The PTS sugar transporter subunit IIA of Lacticaseibacillus rhamnosus presents a chemically mixed site, where aliphatic and aromatic side chains lie among charged residues and exposed loop backbone. A binder must cover the nonpolar surface without leaving buried polar groups unpaired. Here that problem falls to a helical minibinder of 68 residues.

Target sequence: MIKSVALQFVPVIISPPVASLTKLTALDAISHTLANASGKSIRQINTAFLKRERLGNTALEAGVVIPHAVLEDRQAPILGILCWPQGVKDWRDLEDQKVRLIIAILIGQTDLTAEEAAAVKKLYQTLALPEFLALLSQASQPQIVIERIRTKLEE

Starting binder: MVDLGDMFKTRRLRRLFQIIAAFFAQIGDRLFEQLLEEFAEDTGNPNFARRLREGRREAQEALRRLDQ

Predicted structure:
Amino acid sequence: MIKSVALQFVPVIISPPVASLTKLTALDAISHTLANASGKSIRQINTAFLKRERLGNTALEAGVVIPHAVLEDRQAPILGILCWPQGVKDWRDLEDQKVRLIIAILIGQTDLTAEEAAAVKKLYQTLALPEFLALLSQASQPQIVIERIRTKLEE
Amino acid sequence: MVDLGDMFKTRRLRRLFQIIAAFFAQIGDRLFEQLLEEFAEDTGNPNFARRLREGRREAQEALRRLDQ
């Protein structure tokens, strides 16, 4: 039986092009993309991202960050992938490197299916792998990041 | 499989654990228990479940203070 990954992925494309991104403008762009993919409001999603960041930085290593927007109503997990190779100006990881890969997680606080819950667990296990974050952040295109994550989840 | 009992060996793993605990603080009890059961089954480590419950409780307290 083919196991399906119950995580939806969407690339976040900055359009029109900009010279730089800050943490706030990156989260705003991500919120627009996730709103379009989910049907939830941009403000709802953006507020949820900012609320979570007040608890503490979600940046890991290798320039990777995993911000969370947790909504009160039902929302199947969606990952927004934003690659910014030049680095987000004011967002730094545990090694003081500029964030260059954002894996943004939109999810509801209730009513996940068993398949969705298992996928969330497997996602966190995958992000715990020591060399995998570096592999992901070397890519400059979100489609490559998405495929690498999907492949790893199916192993 | 990643040994979740070793989640405190490195700064990355400690940060990831804090992120997971904060996520669990934002979800309801039923979903939390569902996810915790999944994680605990994989590790076979009863201390992992206890640490996650503690981390969740601490994150819930922090969230309450931010809302005041």

All structures and effects on binding described here are computed predictions, not laboratory measurements. Each step mutates the working design, the best so far, and its mutations are carried forward only where stated. Mutated residues belong to the binder, and the partners they contact belong to the target.

Step 1 is p.Ile19Trp + p.Ile27Tyr. Ile19, in helix 2, rests against target Thr58, Leu60 and Ile66, and Ile27, in the following loop, against Gln109. The pair is predicted to impair binding severely. No reliable bound arrangement emerges, possibly because one or both rings are too bulky.

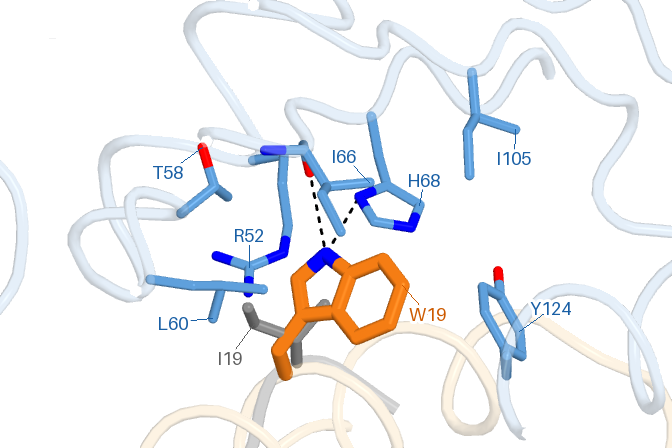
Binder p.Ile19Trp (old side chain gray, new orange) with target Thr58, Leu60 and Ile66 (blue). The close-ups each come from a single predicted structure, whose polar contacts are dashed; some don't hold up in repeat predictions, and the text doesn't count them.

In step 2, p.Gly28Ser + p.Glu38Val changes a loop glycine that shares a backbone hydrogen bond with target Gln109 and a helix 3 glutamate lying against Lys121. This is predicted to improve binding, and both mutations enter the working design. Ser28 adds a side-chain hydrogen bond to the Gln109 backbone, while Val38 touches Ala117 and Lys121. Either gain may outweigh the loss of the salt bridge from binder Asp42 to target Lys121.

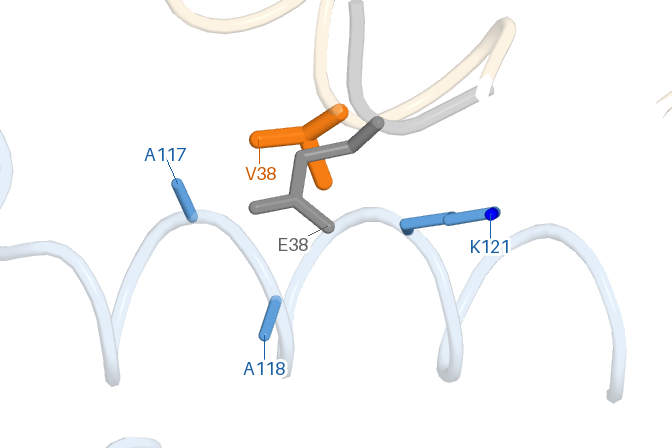
Binder p.Glu38Val with target Ala117, Ala118 and Lys121.

Step 3, p.Phe23Leu + p.Gln26Glu, alters helix 2, where Phe23 contacts target His68, Val70 and Ile107, and Gln26 contacts Val70. Predicted binding is essentially unchanged. Leu23 meets His68 and Tyr124, and Glu26 hydrogen-bonds to His68, which may compensate for the missing ring.

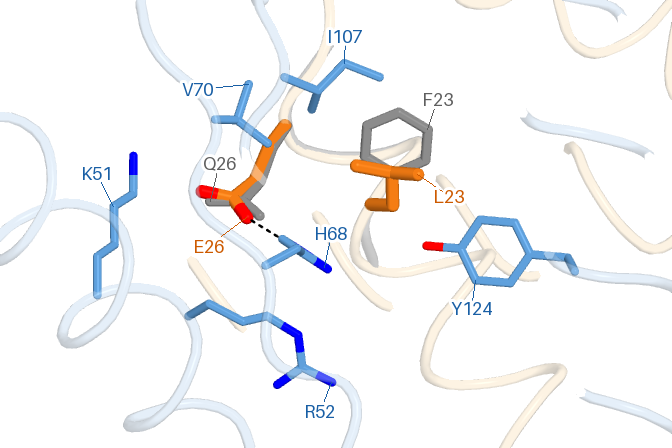
Binder p.Phe23Leu + p.Gln26Glu with target His68, Val70, Ile107 and Tyr124.

Step 4 makes p.Ile20Leu + p.Phe39Leu. Ile20, in helix 2, touches target Tyr124, while Phe39, in helix 3, spans Val120, Lys121 and Tyr124. Together they are predicted to impair binding. Leu20 still reaches Tyr124, but Leu39 retains only Lys121, so poorer coverage of this target helix is a likely cause.

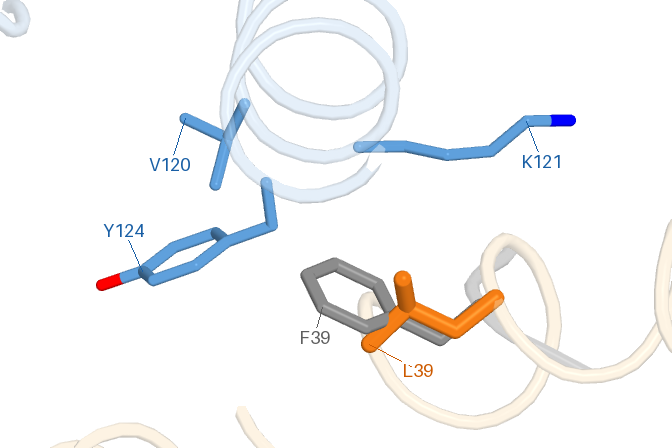
Binder p.Phe39Leu with target Val120, Lys121 and Tyr124.

Step 5, p.Phe39Trp + p.Leu66Glu, replaces the same phenylalanine and a helix 4 leucine that sits on target Arg54 and Leu55. The combination is predicted to impair binding greatly. Trp39 keeps Lys121 and Tyr124 but misses Val120, and Glu66 only grazes its former partners. An ill-fitting ring and lost nonpolar contact could both contribute.

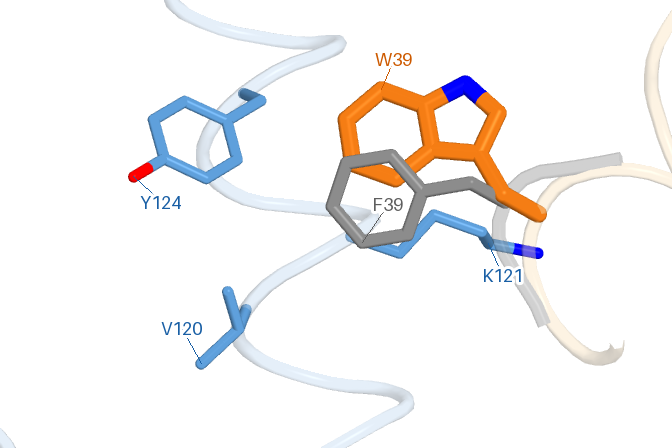
Binder p.Phe39Trp beside target Val120, Lys121 and Tyr124.

Step 6 combines p.Arg15Ile + p.Ile19Tyr + p.Asp67Trp. Arg15, in helix 2, hydrogen-bonds to the backbone of target Asn57 and Ala59 and touches Leu94; Ile19 contacts Thr58 and Ile66; Asp67 has no stable partner. The set is predicted to impair binding. Ile15 keeps only Leu94, although Tyr19 gains hydrogen bonds to His68 and the Ile66 backbone, and Trp67 reaches Lys51. Accommodating the tyrosine may cost more than its contacts repay.

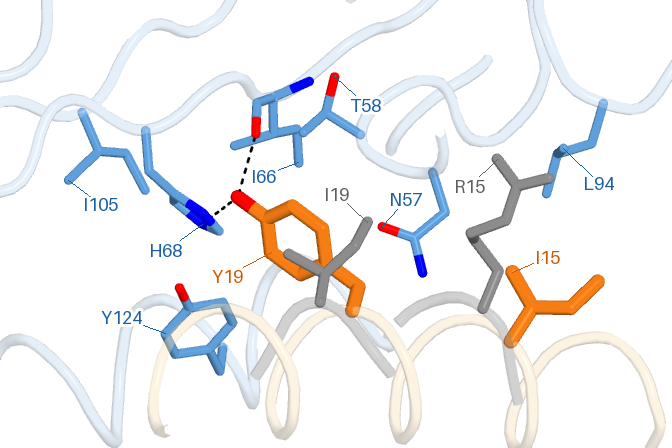
Binder p.Arg15Ile + p.Ile19Tyr with target Asn57, Ile66, His68 and Leu94.

In step 7, p.Ile27Leu + p.Phe39Glu replaces the isoleucine on target Gln109 and the ring on Val120, Lys121 and Tyr124. Binding is predicted to be heavily impaired. Leu27 loses steady contact, and Glu39 forms a salt bridge with Lys121 but leaves Val120 and Tyr124. Charge pairing appears unable to make up for the lost packing.

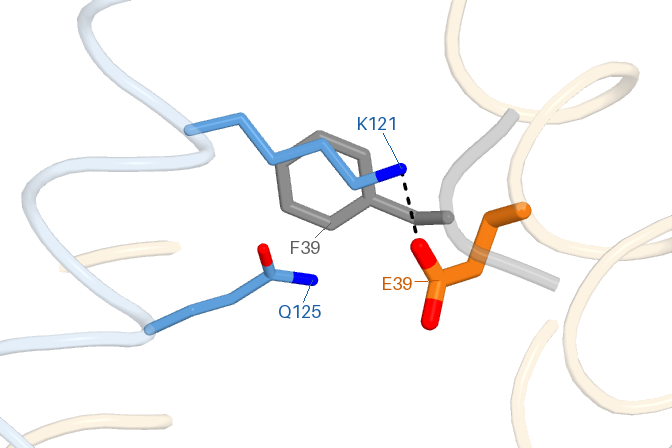
Binder p.Phe39Glu with target Lys121 and Gln125, the old binder superimposed on the new pose.

Step 8 is p.Val2Phe + p.Ala22Phe. Val2, near the amino terminus, touches target Gln125, Ala128 and Leu129, and Ala22, in helix 2, touches Arg52. Predicted binding stays about level. Phe2 gives up Leu129 while Phe22 adds Leu55, so the effects may cancel or both be small.

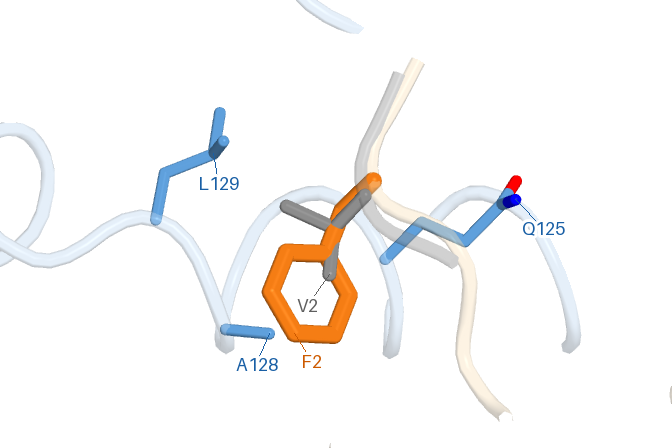
Binder p.Val2Phe with target Gln125, Ala128 and Leu129.

Step 9 introduces p.Leu16Met + p.Phe23Trp + p.Gln34Arg. Leu16 lies on target Tyr124 and Ala128, and Phe23 on His68, Val70 and Ile107, while Gln34 hydrogen-bonds to the Leu112 backbone. No clear change in binding is predicted. Met16 adds Leu60, Ile66 and Leu127, Trp23 trades Val70 for Leu112, Val120 and Tyr124, and Arg34 keeps the hydrogen bond. The contacts do not explain why this broader footprint brings no gain.

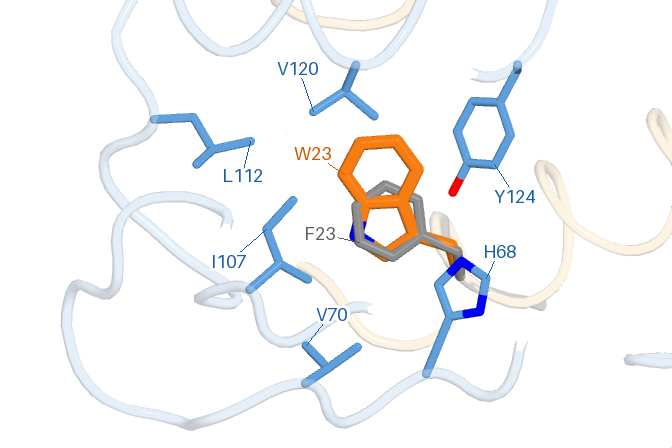
Binder p.Phe23Trp with target His68, Ile107, Leu112, Val120 and Tyr124.

Step 10, p.Phe23Leu + p.Ala49Lys + p.Leu63Phe, again replaces the ring on target His68, Val70 and Ile107. In helix 4, Ala49 has no stable partner and Leu63 touches Leu55. The set is predicted to improve binding, and all three mutations are carried forward. Leu23 contacts His68 and Tyr124, Lys49 stays off the interface, and Phe63 extends across Lys51, Arg52 and Leu55. Since Leu23 brings no evident gain in step 3, Phe63 is a plausible but unisolated contributor, as rings can lie along the aliphatic stems of basic residues.

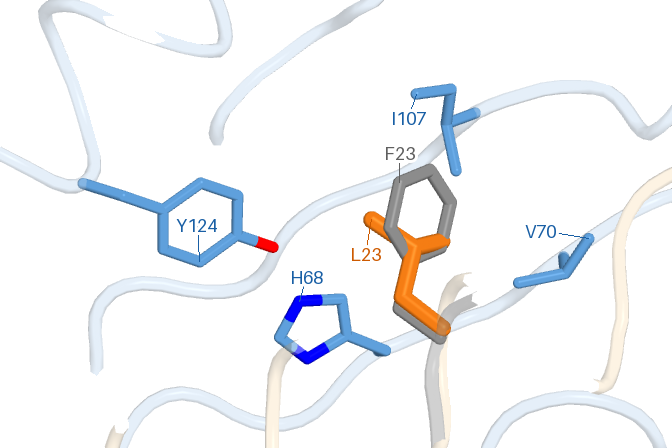
Binder p.Phe23Leu with target His68, Val70, Ile107 and Tyr124.

In step 11, p.Gln26Glu + p.Asp42Gly changes the glutamine contacting target Val70 and Gln109 and a loop aspartate now without a lasting partner. The predicted effect on binding is neutral. Glu26 hydrogen-bonds to His68 but loses its backbone bond to Gln109, perhaps an even trade, and Gly42 remains unengaged.

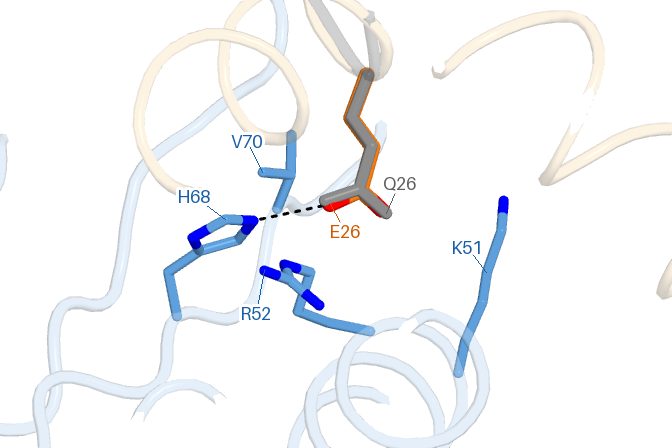
Binder p.Gln26Glu with target His68 and Val70.

Step 12 makes p.Ile19Lys + p.Leu31Tyr. Ile19 touches target Thr58 and Ile66, and Leu31, in helix 3, touches Gln109, Thr110 and Leu112. Modelled binding hardly moves. Lys19 keeps its partners, adds Leu60 and hydrogen-bonds to the Ala59 backbone, which binder Arg15 releases. Tyr31 retains Thr110 and hydrogen-bonds to Asp111. Lysine's flexible hydrocarbon stem probably stands in for isoleucine.

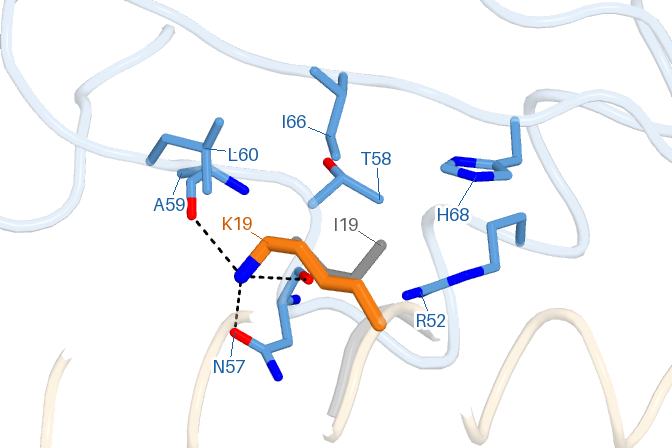
Binder p.Ile19Lys with target Thr58, Ala59, Leu60 and Ile66.

Step 13 is p.Met7Leu + p.Gln26Glu + p.Arg50Glu, where only Gln26 has steady partners, target Val70 and Gln109. Binding is predicted to remain much the same. Glu26 keeps both and bonds to His68, Leu7 merely brushes Ala128, and Glu50 has no partner. The new hydrogen bond may only replace bonds to water.

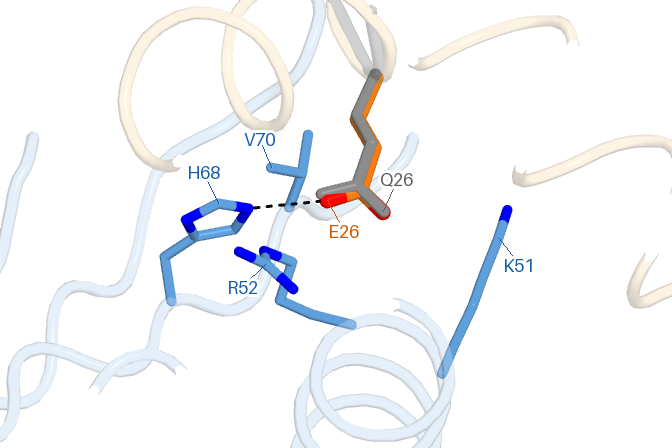
Binder p.Gln26Glu near target Lys51, Arg52, His68 and Val70.

In step 14, p.Leu4Val + p.Ile20Thr shortens the helix 1 residue on target Gln125 and the helix 2 residue on Tyr124. This is predicted to impair binding sharply. Val4 disengages, Thr20 scarcely reaches Tyr124, and binder Met1 and Val2 also lose Gln125. Nonpolar reach at one or both positions seems to matter.

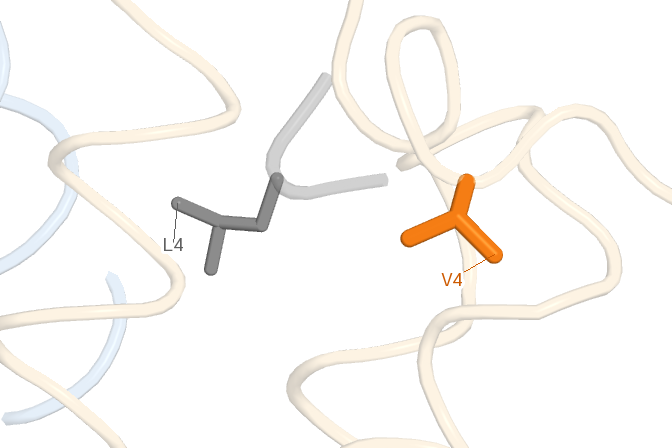
Binder p.Leu4Val, with the old binder superimposed on the new pose and no target residue near enough to draw.

Step 15 combines p.Leu23Glu + p.Ala62Thr + p.Asp67Glu. Leu23 rests on target His68 and Tyr124, while Ala62 and Asp67 skim Leu55 and Arg54, respectively. These mutations are predicted to impair binding. Glu23 keeps its partners and hydrogen-bonds to Tyr124, Thr62 settles against Leu55, and Glu67 brushes Lys51. The cost of partly burying a carboxylate at position 23 may be responsible.

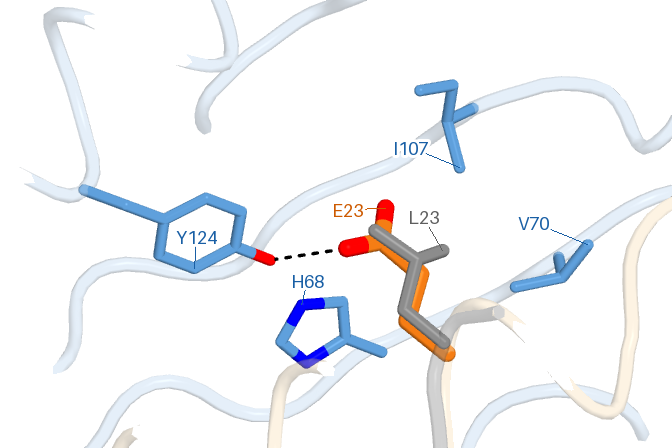
Binder p.Leu23Glu with target His68, Val70, Ile107 and Tyr124.

Step 16, p.Ile19Tyr + p.Ile27Ser + p.Phe39Gln, replaces Ile19 on target Thr58 and Ile66, Ile27 on Gln109, and Phe39 on Val120, Lys121 and Tyr124. A large impairment of binding is predicted. The binder cannot be placed with confidence, perhaps because several nonpolar contacts are disturbed at once.

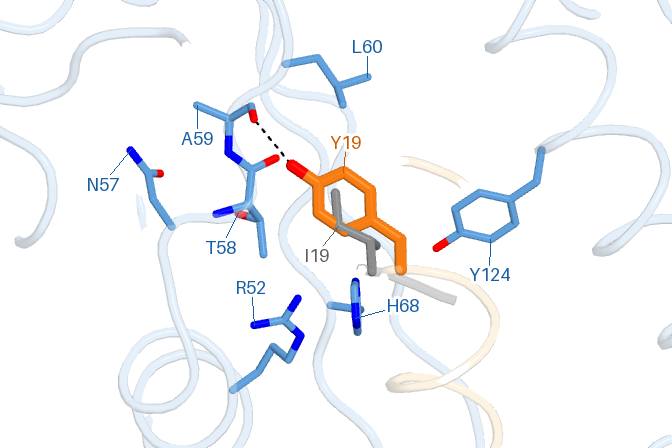
Binder p.Ile19Tyr with target Thr58, Leu60, His68 and Tyr124.

Step 17 introduces p.Arg15Asp + p.Ser28Asp + p.Arg30Glu. Arg15 bonds to the backbone of target Asn57 and Ala59, Ser28 bonds to that of Gln109, and Arg30 grazes Asp111. Predicted binding is about unchanged. Asp15 keeps only a contact with Leu94, Asp28 retains the backbone bond to Gln109 and adds a hydrogen bond to Thr110, and Glu30 is unengaged. The Arg15 bonds thus appear dispensable, or else are compensated.

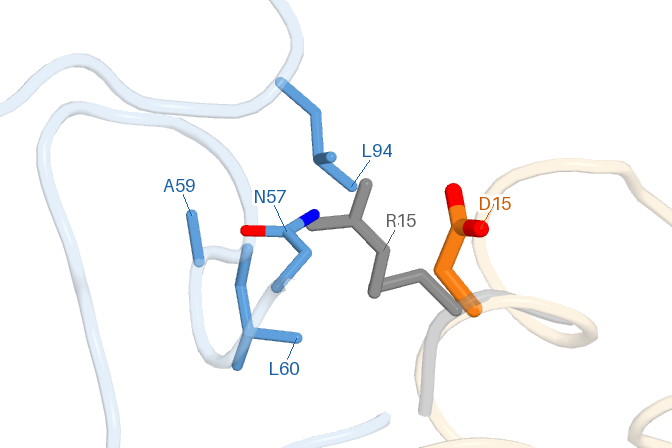
Binder p.Arg15Asp with target Asn57, Ala59, Leu60 and Leu94.

Step 18 is p.Met1Arg + p.Ala22Trp + p.Phe63Arg. Met1 touches target Gln125, Ala22 touches Arg52, and Phe63 covers Lys51, Arg52 and Leu55. The set is predicted to impair binding. Arg1 all but leaves Gln125, Trp22 adds Leu55, and Arg63 retains only Leu55. Replacing a ring with a positive charge beside basic residues is one likely cost.

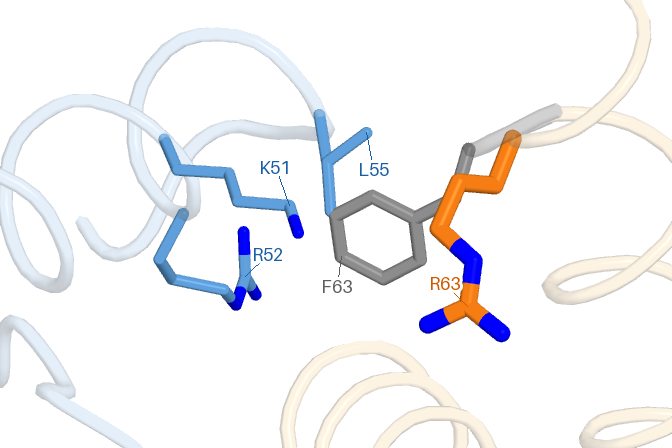
Binder p.Phe63Arg with target Lys51, Arg52 and Leu55.

The best design overall is that of step 10, carrying p.Phe23Leu + p.Gly28Ser + p.Glu38Val + p.Ala49Lys + p.Leu63Phe. Together these are predicted to improve binding greatly over the start, with a confidently modelled interface.

Final binder: MVDLGDMFKTRRLRRLFQIIAALFAQISDRLFEQLLEVFAEDTGNPNFKRRLREGRREAQEAFRRLDQ

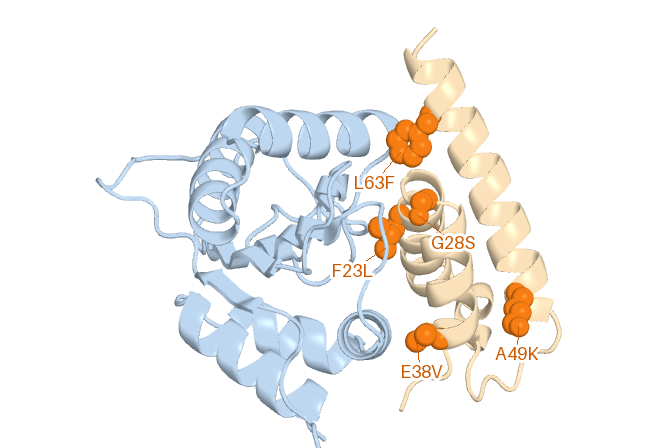
The final complex, with the target pale blue, the binder pale orange and side chains that differ from the start as orange spheres.

The predictions favor nonpolar coverage of the target helix bearing Ala117, Val120, Lys121, Tyr124 and Gln125, supplied by binder Leu4, Ile20, Val38 and Phe39. Every step replacing Phe39 fares worse, whether the substitute is smaller, larger or polar. Centrally, they favor a nonaromatic chain at binder position 19 against target Thr58 and Ile66, and a hydrophobic residue of flexible size at 23 against His68. Target Gln109 suits binder Ile27 and a backbone hydrogen bond from position 28, while the patch from target Lys51 to Leu55 suits binder Phe63 and Leu66.

They disfavor large rings at binder position 19, shortening at 4 and 20, and charge at 23, 39, 63 or 66, and added hydrogen bonds or salt bridges are no assurance of better predicted binding. Because every step combines mutations, each of these positional preferences remains an inference.